Designing a minibinder against the regulatory protein VirG

A surface crowded with arginines is an awkward thing to bind. Its charged groups are comfortable in water, so a partner that covers them must offer salt bridges and hydrogen bonds in return. This site on VirG, a regulatory protein from Hyphomicrobiales, also mixes in acidic residues and small nonpolar patches, so a binder has to match several kinds of chemistry at close quarters.

The target sequence is: MNEACKTVNVLIVDDDLAFIKTVELHLQRCDMSTTVAHTHAKALELREKREPDVIIASLDFDHSGGAEILRNLRDGGSIPIVVTGNHRSENDMLAWLEAGADEYLSKPLSMLELSMRINALVRRRLATSVQNQPKTESGRWLFGGWELRLRTRQLRHPSGRPVPLTKGEYTLLVAFLEAANQPLSREYLQRATRIHEDIFDRSVDVQVLRLRRKIEVDARAPQIIKTARGIGYVFSIDAKRAYTKSHGV

The starting design, a 68-residue minibinder, is: SKEEERNRQLQKDYAELMRAIDEVRRSGGSAASVAHAMATLAEFVRKHPDQAEEQTLDLRDLIVEAAQ

This is the structural model for those sequences.
């Protein structure tokens, strides 16, 4: 009698029936359960109803593109989202970065790589919740009058105005805050944030400029995130982690 | 949106600069490749005037290093 068997549940959001069948067959051989949504509305319904452990979503899906569905599926949740798509343009890559996808895999996919990525994402999610890491899931960072709320990933200007961050900008900012006043190499920042394991050996430079545009008074003369020539970057102001006793409903 | 277009242009221009620096490396620091990379950096700075001066100097150092 098998009562307590835990199975990884995968929600597949795609309208390519042949691709879906290939993925389902492979994941089932890996002892994973699959649920399929062919529309945005069905994907949102099944996310809520089935509470999947990971979501695989196609960017090539529907006229409106995948970015809108990614935002809706993300909606403050922590379920890992793997985005799939063709190598069409850099615009598609920017869209998933801004929507906050956890991984991007280009088609055609290696089914072995897909299952390995799913298992790694599920293990990280389980390890994070077992490790009892309230710092990353609760509380806030305070720096120079700014506030970064970790539960909602929301940055607030000293005036109280919310400032939107992409997932890449958020993870970069957290990496800096956790190592305030320590010069960090570009290699370290790229690994710590997992922003683009791309063809550019200095792609983090673009992300730093984008972040500076949001948090520096004058990005030409940065005071918060300074360049350490020949090394990388340094978060150059005091940062404090603060916790609240309130909990979300 | 205007922010998305600005970011896309930044990514494109940065990739062009990195390709020019890579050509400096591949050519063993040829005078033509170095001149092109320096011109590409100057155009990048003109297009993105909110780039920090220390970052611009760091990029110039990268061209010089690539030529060695």
């Amino acid at each position: 009698m098998n009562e307590a068997c835990k199975t990884v549940n995968v929600l597949i959001v795609d309208d390519d029936l042949a691709f879906i069948k290939t993925v389902e067959l492979h994941l089932q051989r890996c002892d994973m359960s699959t649920t399929v949504a062919h529309t945005h509305a069905k994907a949102l319904e099944l996310r809520e109803k089935r509470e999947p452990d990971v979501i695989i979503a196609s960017l090539d899906f529907d006229h409106s593109g995948g970015a809108e569905i990614l935002r809706n599926l993300r909606d403050g949740g922590s379920i890992p989202i793997v985005v799939t798509g063709n190598h069409r343009s850099e615009n598609d890559m920017l869209a998933w970065l801004e929507a906050g996808a956890d991984e991007y895999l280009s088609k055609p996919l290696s089914m072995l790589e897909l299952s390995m990525r799913i298992n790694a994402l599920v293990r990280r999610r389980l390890a994070t919740s077992v490790q009892n890491q309230p710092k990353t899931e609760s509380g806030r960072w305070l720096f120079g009058g700014w506030e970064l709320r970790l539960r909602t990933r929301q940055l607030r200007h000293p005036s109280g105005r919310p400032v939107p961050l992409t997932k890449g900008e958020y993870t970069l900012l957290v990496a800096f805050l956790e190592a305030a006043n320590q010069p960090l190499s570009r290699e370290y920042l790229q690994r710590a944030t997992r922003i683009h394991e791309d063809i550019f050996d200095r792609s983090v430079d673009v992300q730093v400029l984008r972040l500076r545009r949001k948090i520096e008074v004058d990005a030409r003369a940065p005071q918060i995130i300074k360049t350490a020539r020949g090394i990388g970057y340094v978060f150059s102001i005091d940062a404090k982690r603060a916790y609240t006793k309130s909990h979300g409903v | 949106s205007k922010e998305e277009e600005r970011n896309r242009q930044l990514q494109k221009d940065y990739a062009e600069l990195m390709r020019a620096i890579d050509e400096v490396r591949r050519s063993g620091g040829s005078a033509a490749s170095v001149a092109h990379a320096m011109a590409t950096l100057a155009e990048f700075v003109r297009k993105h005037p909110d780039q920090a001066e220390e970052q611009t100097l760091d990029l110039r150092d990268l061209i010089v290093e690539a030529a060695q």

Every structure and outcome here is a computer prediction, and none is a laboratory measurement.

The starting design meets VirG mainly through its first and third helices and the loop leading into the third. On helix 1, Leu10 and Tyr14 cover the target's Val206, while Glu3 pairs with the target's Lys214. Farther along, the binder's Asp50, Asp58 and Asp61 form salt bridges with the target's Arg213, Arg186 and Arg229, respectively. Each variant makes one or two swaps in the binder and is compared with the current lead, which begins as this design.

What does p.Ala15Arg do in helix 1? It is predicted to destabilize the complex severely. The binder's Ala15 has no lasting contact with VirG, and with arginine there the model finds no reliable binding arrangement. A long, charged side chain replaces a tiny one, but no lost contact explains the result.

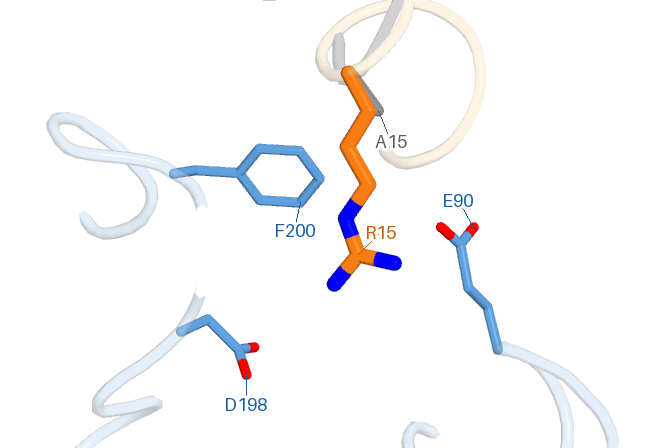
The p.Ala15Arg swap near VirG's Glu90, Asp198 and Phe200, with the old side chain in gray, the new one in orange and target residues in blue. In every panel, a dashed line is a polar contact in that particular model; the text follows the consensus of the predictions, so the two can differ.

How does p.Leu59Arg fare in helix 3? Predicted binding is far weaker. The binder's Leu59 makes no regular contact with the target, yet the variant cannot be placed with confidence. The leucine may support the binder's own fold, or the added positive charge may be unwelcome near so many target arginines.

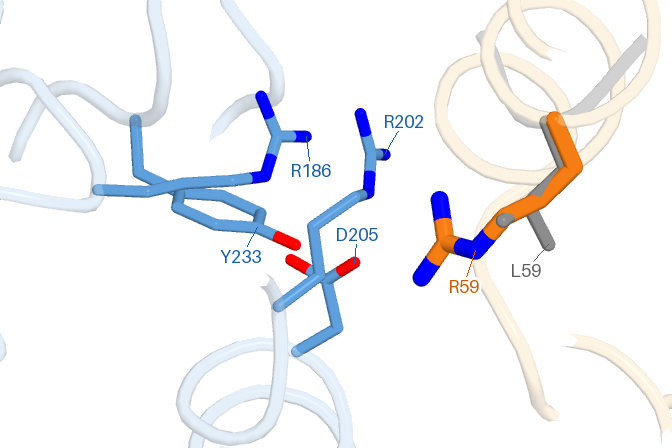
The p.Leu59Arg swap with VirG's Arg186, Arg202, Asp205 and Tyr233.

What about p.Arg8Lys, which keeps the charge at a helix 1 position? Predicted affinity is lower. The binder's Arg8 has no consistent partner on VirG, and the lysine variant's placement is uncertain. The contacts leave this drop unexplained.

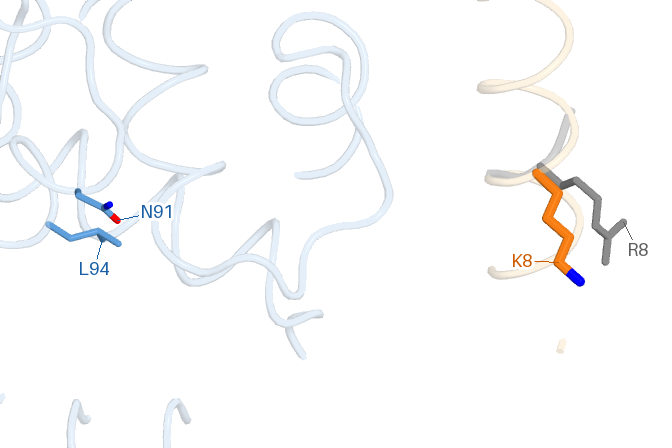
The p.Arg8Lys swap with VirG's Asn91 and Leu94.

Does an uncharged side chain, p.Ala15Met, suit position 15? Predicted affinity falls sharply. As before, the alanine has no stable contact to lose, and the variant has no dependable pose. Methionine is neutral, so positive charge cannot be the whole explanation for the two results at this position.

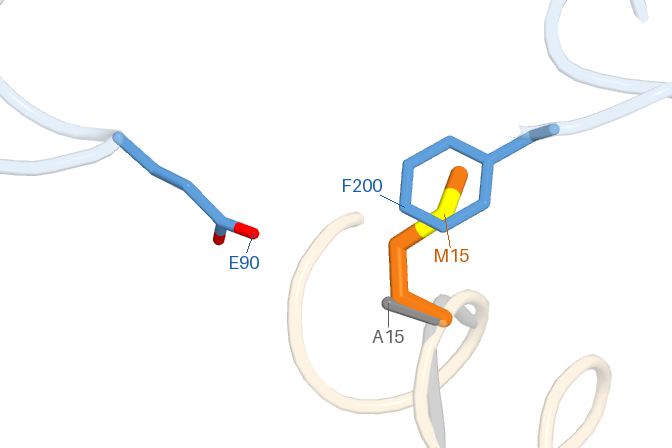
The p.Ala15Met swap with VirG's Glu90 and Phe200.

What happens with p.Ala52Phe, in the loop before helix 3? Predicted binding weakens greatly. The binder's Ala52 rests against the target's Pro222, whereas the phenylalanine variant settles into no clear position. A methyl group fits this spot, and an aromatic ring plausibly needs more room than it offers.

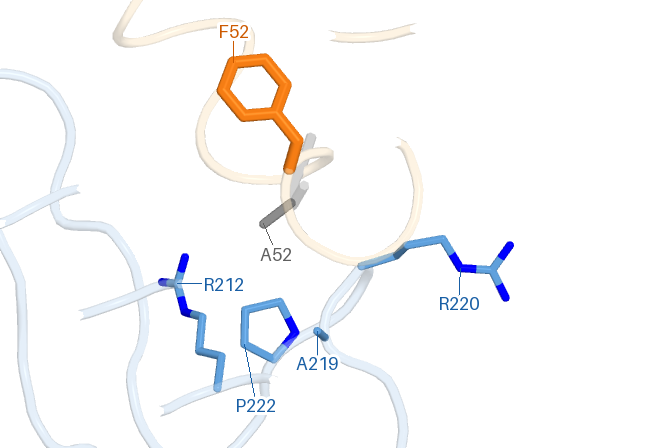
The p.Ala52Phe swap with VirG's Arg212, Ala219, Arg220 and Pro222.

How does p.Lys12His + p.Asp50Pro, spanning helix 1 and the loop, turn out? The pair is predicted to destabilize the complex heavily, and no convincing pose remains. The binder's Lys12 has no steady partner on VirG, but its Asp50 forms a salt bridge with the target's Arg213. Proline cannot make that bridge and also restricts the backbone. That makes it a reasonable suspect, though neither swap is tested alone.

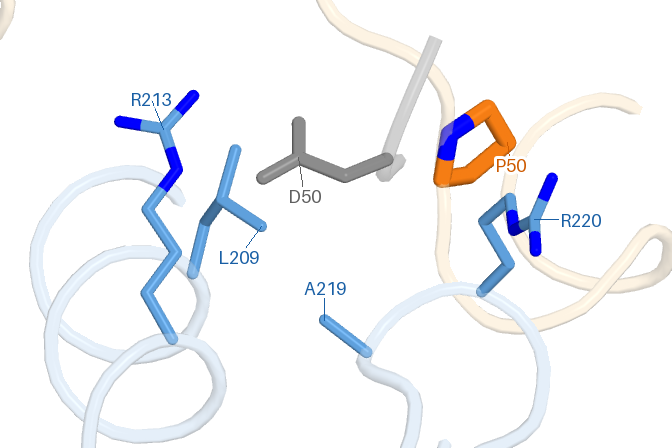
The p.Asp50Pro swap with VirG's Leu209, Arg213, Ala219 and Arg220.

What does p.Glu54Gly do near the start of helix 3? Predicted affinity is much lower. The binder's Glu54 lies against Thr227 on a target strand, and glycine has no side chain to take its place. The variant gives no trustworthy pose, so it is unclear whether that lost contact is the cause.

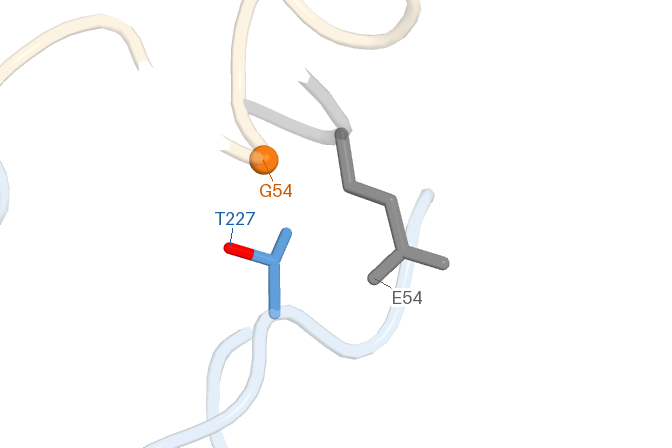
The p.Glu54Gly swap with VirG's Thr227.

What comes of lengthening a helix 3 acid with p.Asp58Glu? Predicted binding is much weaker, and the model cannot dock the variant confidently. The binder's Asp58 forms a salt bridge with the target's Arg186, leans on its Arg229 and hydrogen-bonds to the backbone of its Gly230. Glutamate keeps the charge but adds a methylene group, which probably puts the carboxylate out of register with these partners.

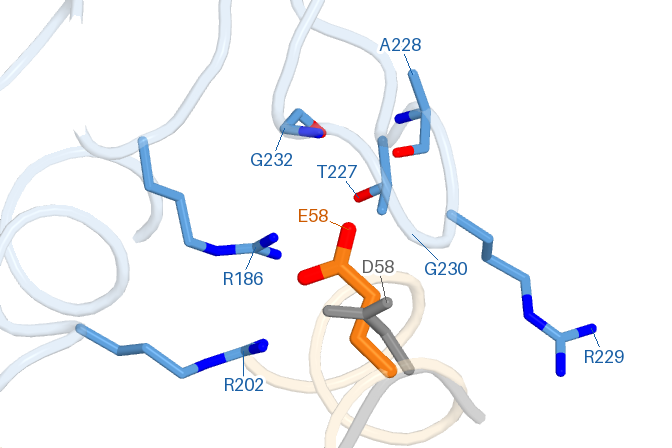
The p.Asp58Glu swap with VirG's Arg186, Arg229 and Gly230.

How does helix 1 take p.Leu10Ile + p.Ala15Ser? Predicted affinity drops steeply, with no well-defined complex. The binder's Leu10 nestles against the target's Val206 and Leu209, while Ala15 has no regular contact. Isoleucine branches closer to the backbone and may fit that patch poorly, and serine favors helices less than alanine does. Either swap could be responsible, or both.

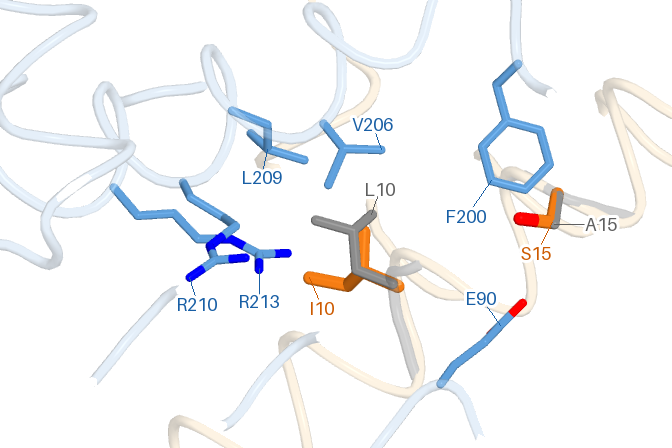
The p.Leu10Ile + p.Ala15Ser swaps with VirG's Glu90, Phe200, Val206 and Leu209.

And what of shortening a helix 3 acid with p.Glu53Asp? This is predicted to destabilize the complex greatly. The binder's Glu53 only grazes the target's Arg220, and the aspartate variant has no reliable placement. So faint a contact hardly explains so large a loss. The starting design remains the current lead.

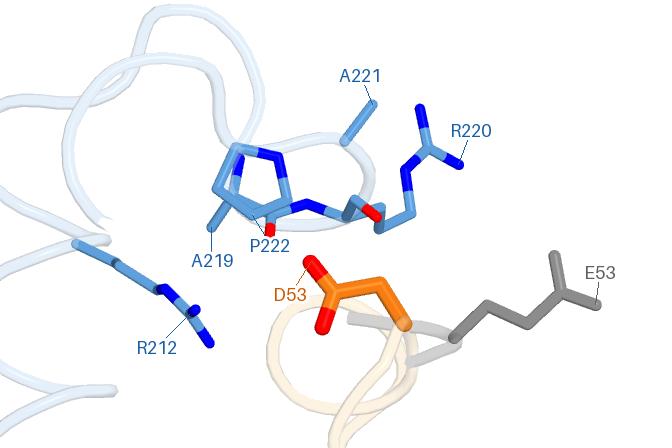
The p.Glu53Asp swap with VirG's Arg212, Arg220 and Pro222.

What does p.Gln51Leu do in the loop? It is predicted to stabilize the complex, and the variant becomes the current lead. Glutamine and leucine alike only brush the target's Leu209 and Arg220. The visible change is at the binder's Gln55, which gives up its hydrogen bond to the target's Thr227 and gains bonds to Arg212 and the backbone of Asp205 on VirG. The benefit therefore seems indirect, perhaps from a small shift in how helix 3 sits.

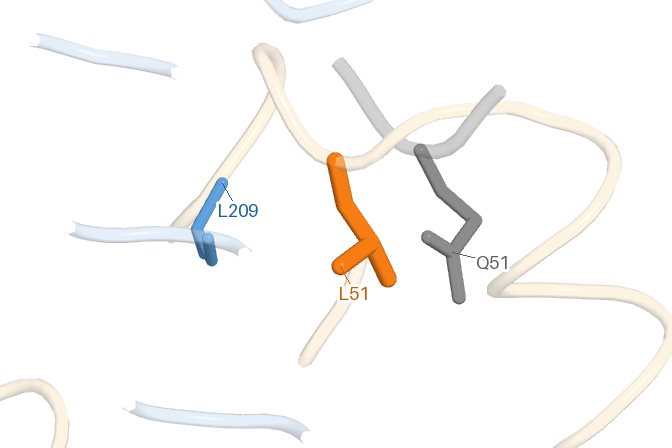
The p.Gln51Leu swap with VirG's Leu209.

How does p.Glu54Gly fare with Leu51 in place? Predicted affinity is higher, so this swap is carried forward too. Where the binder's Glu54 rested on the target's Thr227, glycine makes only glancing contact with that residue and Arg229. Meanwhile the binder's Asp58 gains a salt bridge with the target's Arg229. Removing the side chain may let helix 3 settle differently, but the same swap had the opposite effect in the starting design, so any such benefit appears to depend on Leu51.

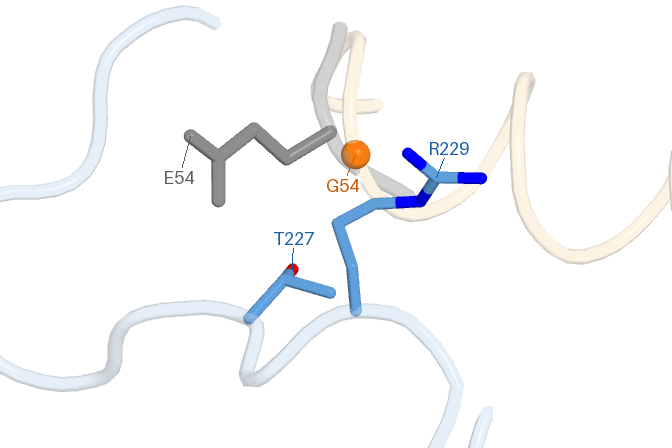
The p.Glu54Gly swap with VirG's Thr227 and Arg229.

What follows from p.Gln55Leu, the next position along helix 3? Predicted binding is far weaker, and the pose becomes uncertain. In the current lead, Gln55 hydrogen-bonds to the target's Arg212, Tyr233 and Asp205 backbone, and also lies against that tyrosine. Leucine is similar in size but can neither donate nor accept a hydrogen bond with its side chain. It would likely leave those polar groups covered and unsatisfied.

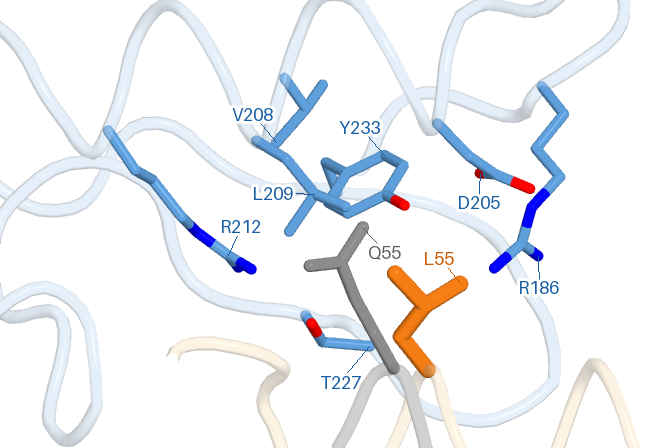
The p.Gln55Leu swap with VirG's Asp205, Arg212 and Tyr233.

Does p.Thr56Val, also in helix 3, make a difference? Predicted affinity is essentially unchanged. Neither threonine nor the similarly shaped valine keeps up a contact with VirG, so the hydroxyl group seems to matter little. The current lead keeps Thr56.

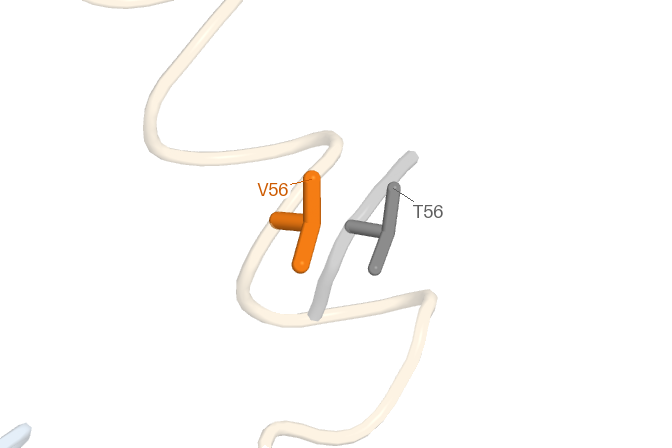
The p.Thr56Val swap, with no target residue close enough to be drawn.

What is the effect of p.Arg6Tyr, early in helix 1? Predicted affinity is far lower. The binder's Arg6 lies against the target's Arg213, bringing like charges together. Tyrosine keeps the packing and removes the apparent repulsion, so the contacts do not account for the loss. Arginines can stack despite their charge, and this one may also help the binder's own structure.

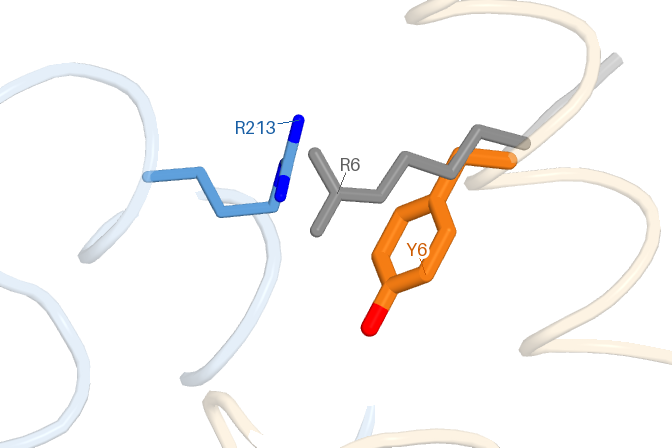
The p.Arg6Tyr swap with VirG's Arg213.

How does p.Gln11Ser + p.Ala15Arg work out on neighboring turns of helix 1? Predicted binding is stronger, and both swaps join the current lead. The binder's Gln11 only skims the target's Phe200, Asp201 and Val206, whereas the smaller Ser11 sits against Phe200. The binder's Ala15 is by now just within reach of the target's Glu90, and Arg15 forms a salt bridge with it. Arginine here was strongly disfavored in the starting design, so it may need Ser11, the swaps at 51 and 54, or all of them. Neither new swap can take the credit alone.

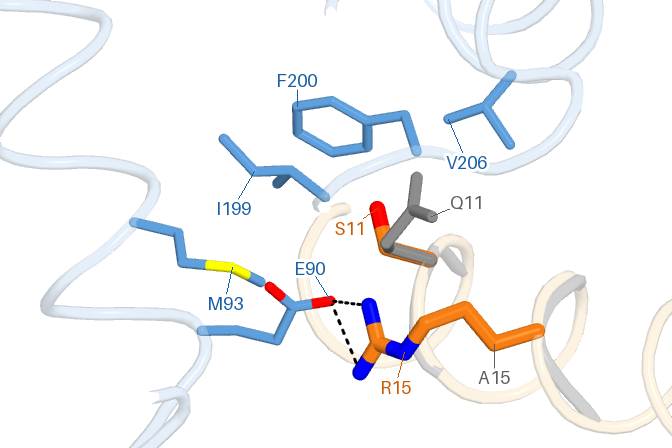
The p.Gln11Ser + p.Ala15Arg swaps with VirG's Glu90, Phe200 and Val206.

What does p.Tyr14Arg + p.Arg25Ile do to helix 1? The pair is predicted to destabilize the complex severely, leaving no credible pose. The binder's Tyr14 packs against the target's Arg202, Asp205 and Val206, and hydrogen-bonds to Asp205 and the Arg202 backbone. The binder's Arg25 has no sustained contact. Losing a ring that supplies both packing and hydrogen bonds is the likelier cause, though the swaps are not separated.

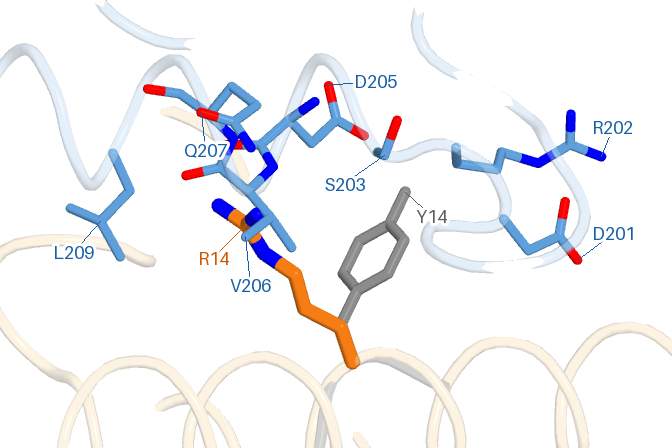
The p.Tyr14Arg swap with VirG's Arg202, Asp205 and Val206.

The best design overall carries p.Gln11Ser + p.Ala15Arg + p.Gln51Leu + p.Glu54Gly. Its predicted binding is far stronger than the starting design's, and its interface is modelled with confidence.

Its sequence is: SKEEERNRQLSKDYRELMRAIDEVRRSGGSAASVAHAMATLAEFVRKHPDLAEGQTLDLRDLIVEAAQ

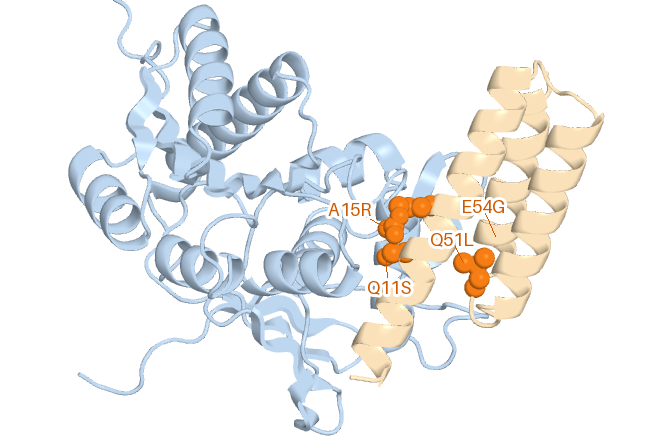
The whole final complex, with VirG in pale blue, the binder in pale orange and the side chains that differ from the start as orange spheres.

Against this site, the predictions favor well-placed acids facing VirG's basic residues. The binder's Asp58 pairs with the target's Arg186 and Arg229, Asp61 with Arg229, Asp50 with Arg213, and Glu3 with Lys214. Reach appears to matter as much as charge at position 58. Nearby, position 55 favors a polar amide that can serve the target's Arg212, Tyr233 and Asp205 backbone, and position 52 favors a small side chain against the target's Pro222.

On helix 1, the favored design keeps Leu10 on the target's Val206 and Leu209, and the hydrogen-bonding ring of Tyr14 beside the target's Asp205. It combines Ser11 against the target's Phe200 with Arg15 reaching the target's Glu90. Both Arg15 and Gly54 are favored only alongside other swaps, in designs that already contain Leu51.

The predictions argue against bulk at binder position 52, a nonpolar side chain at 55, a longer acid at 58 and a shorter one at 53. They also favor leaving the binder's Arg6, Arg8 and Leu59 in place, even though their contacts with VirG do not show why.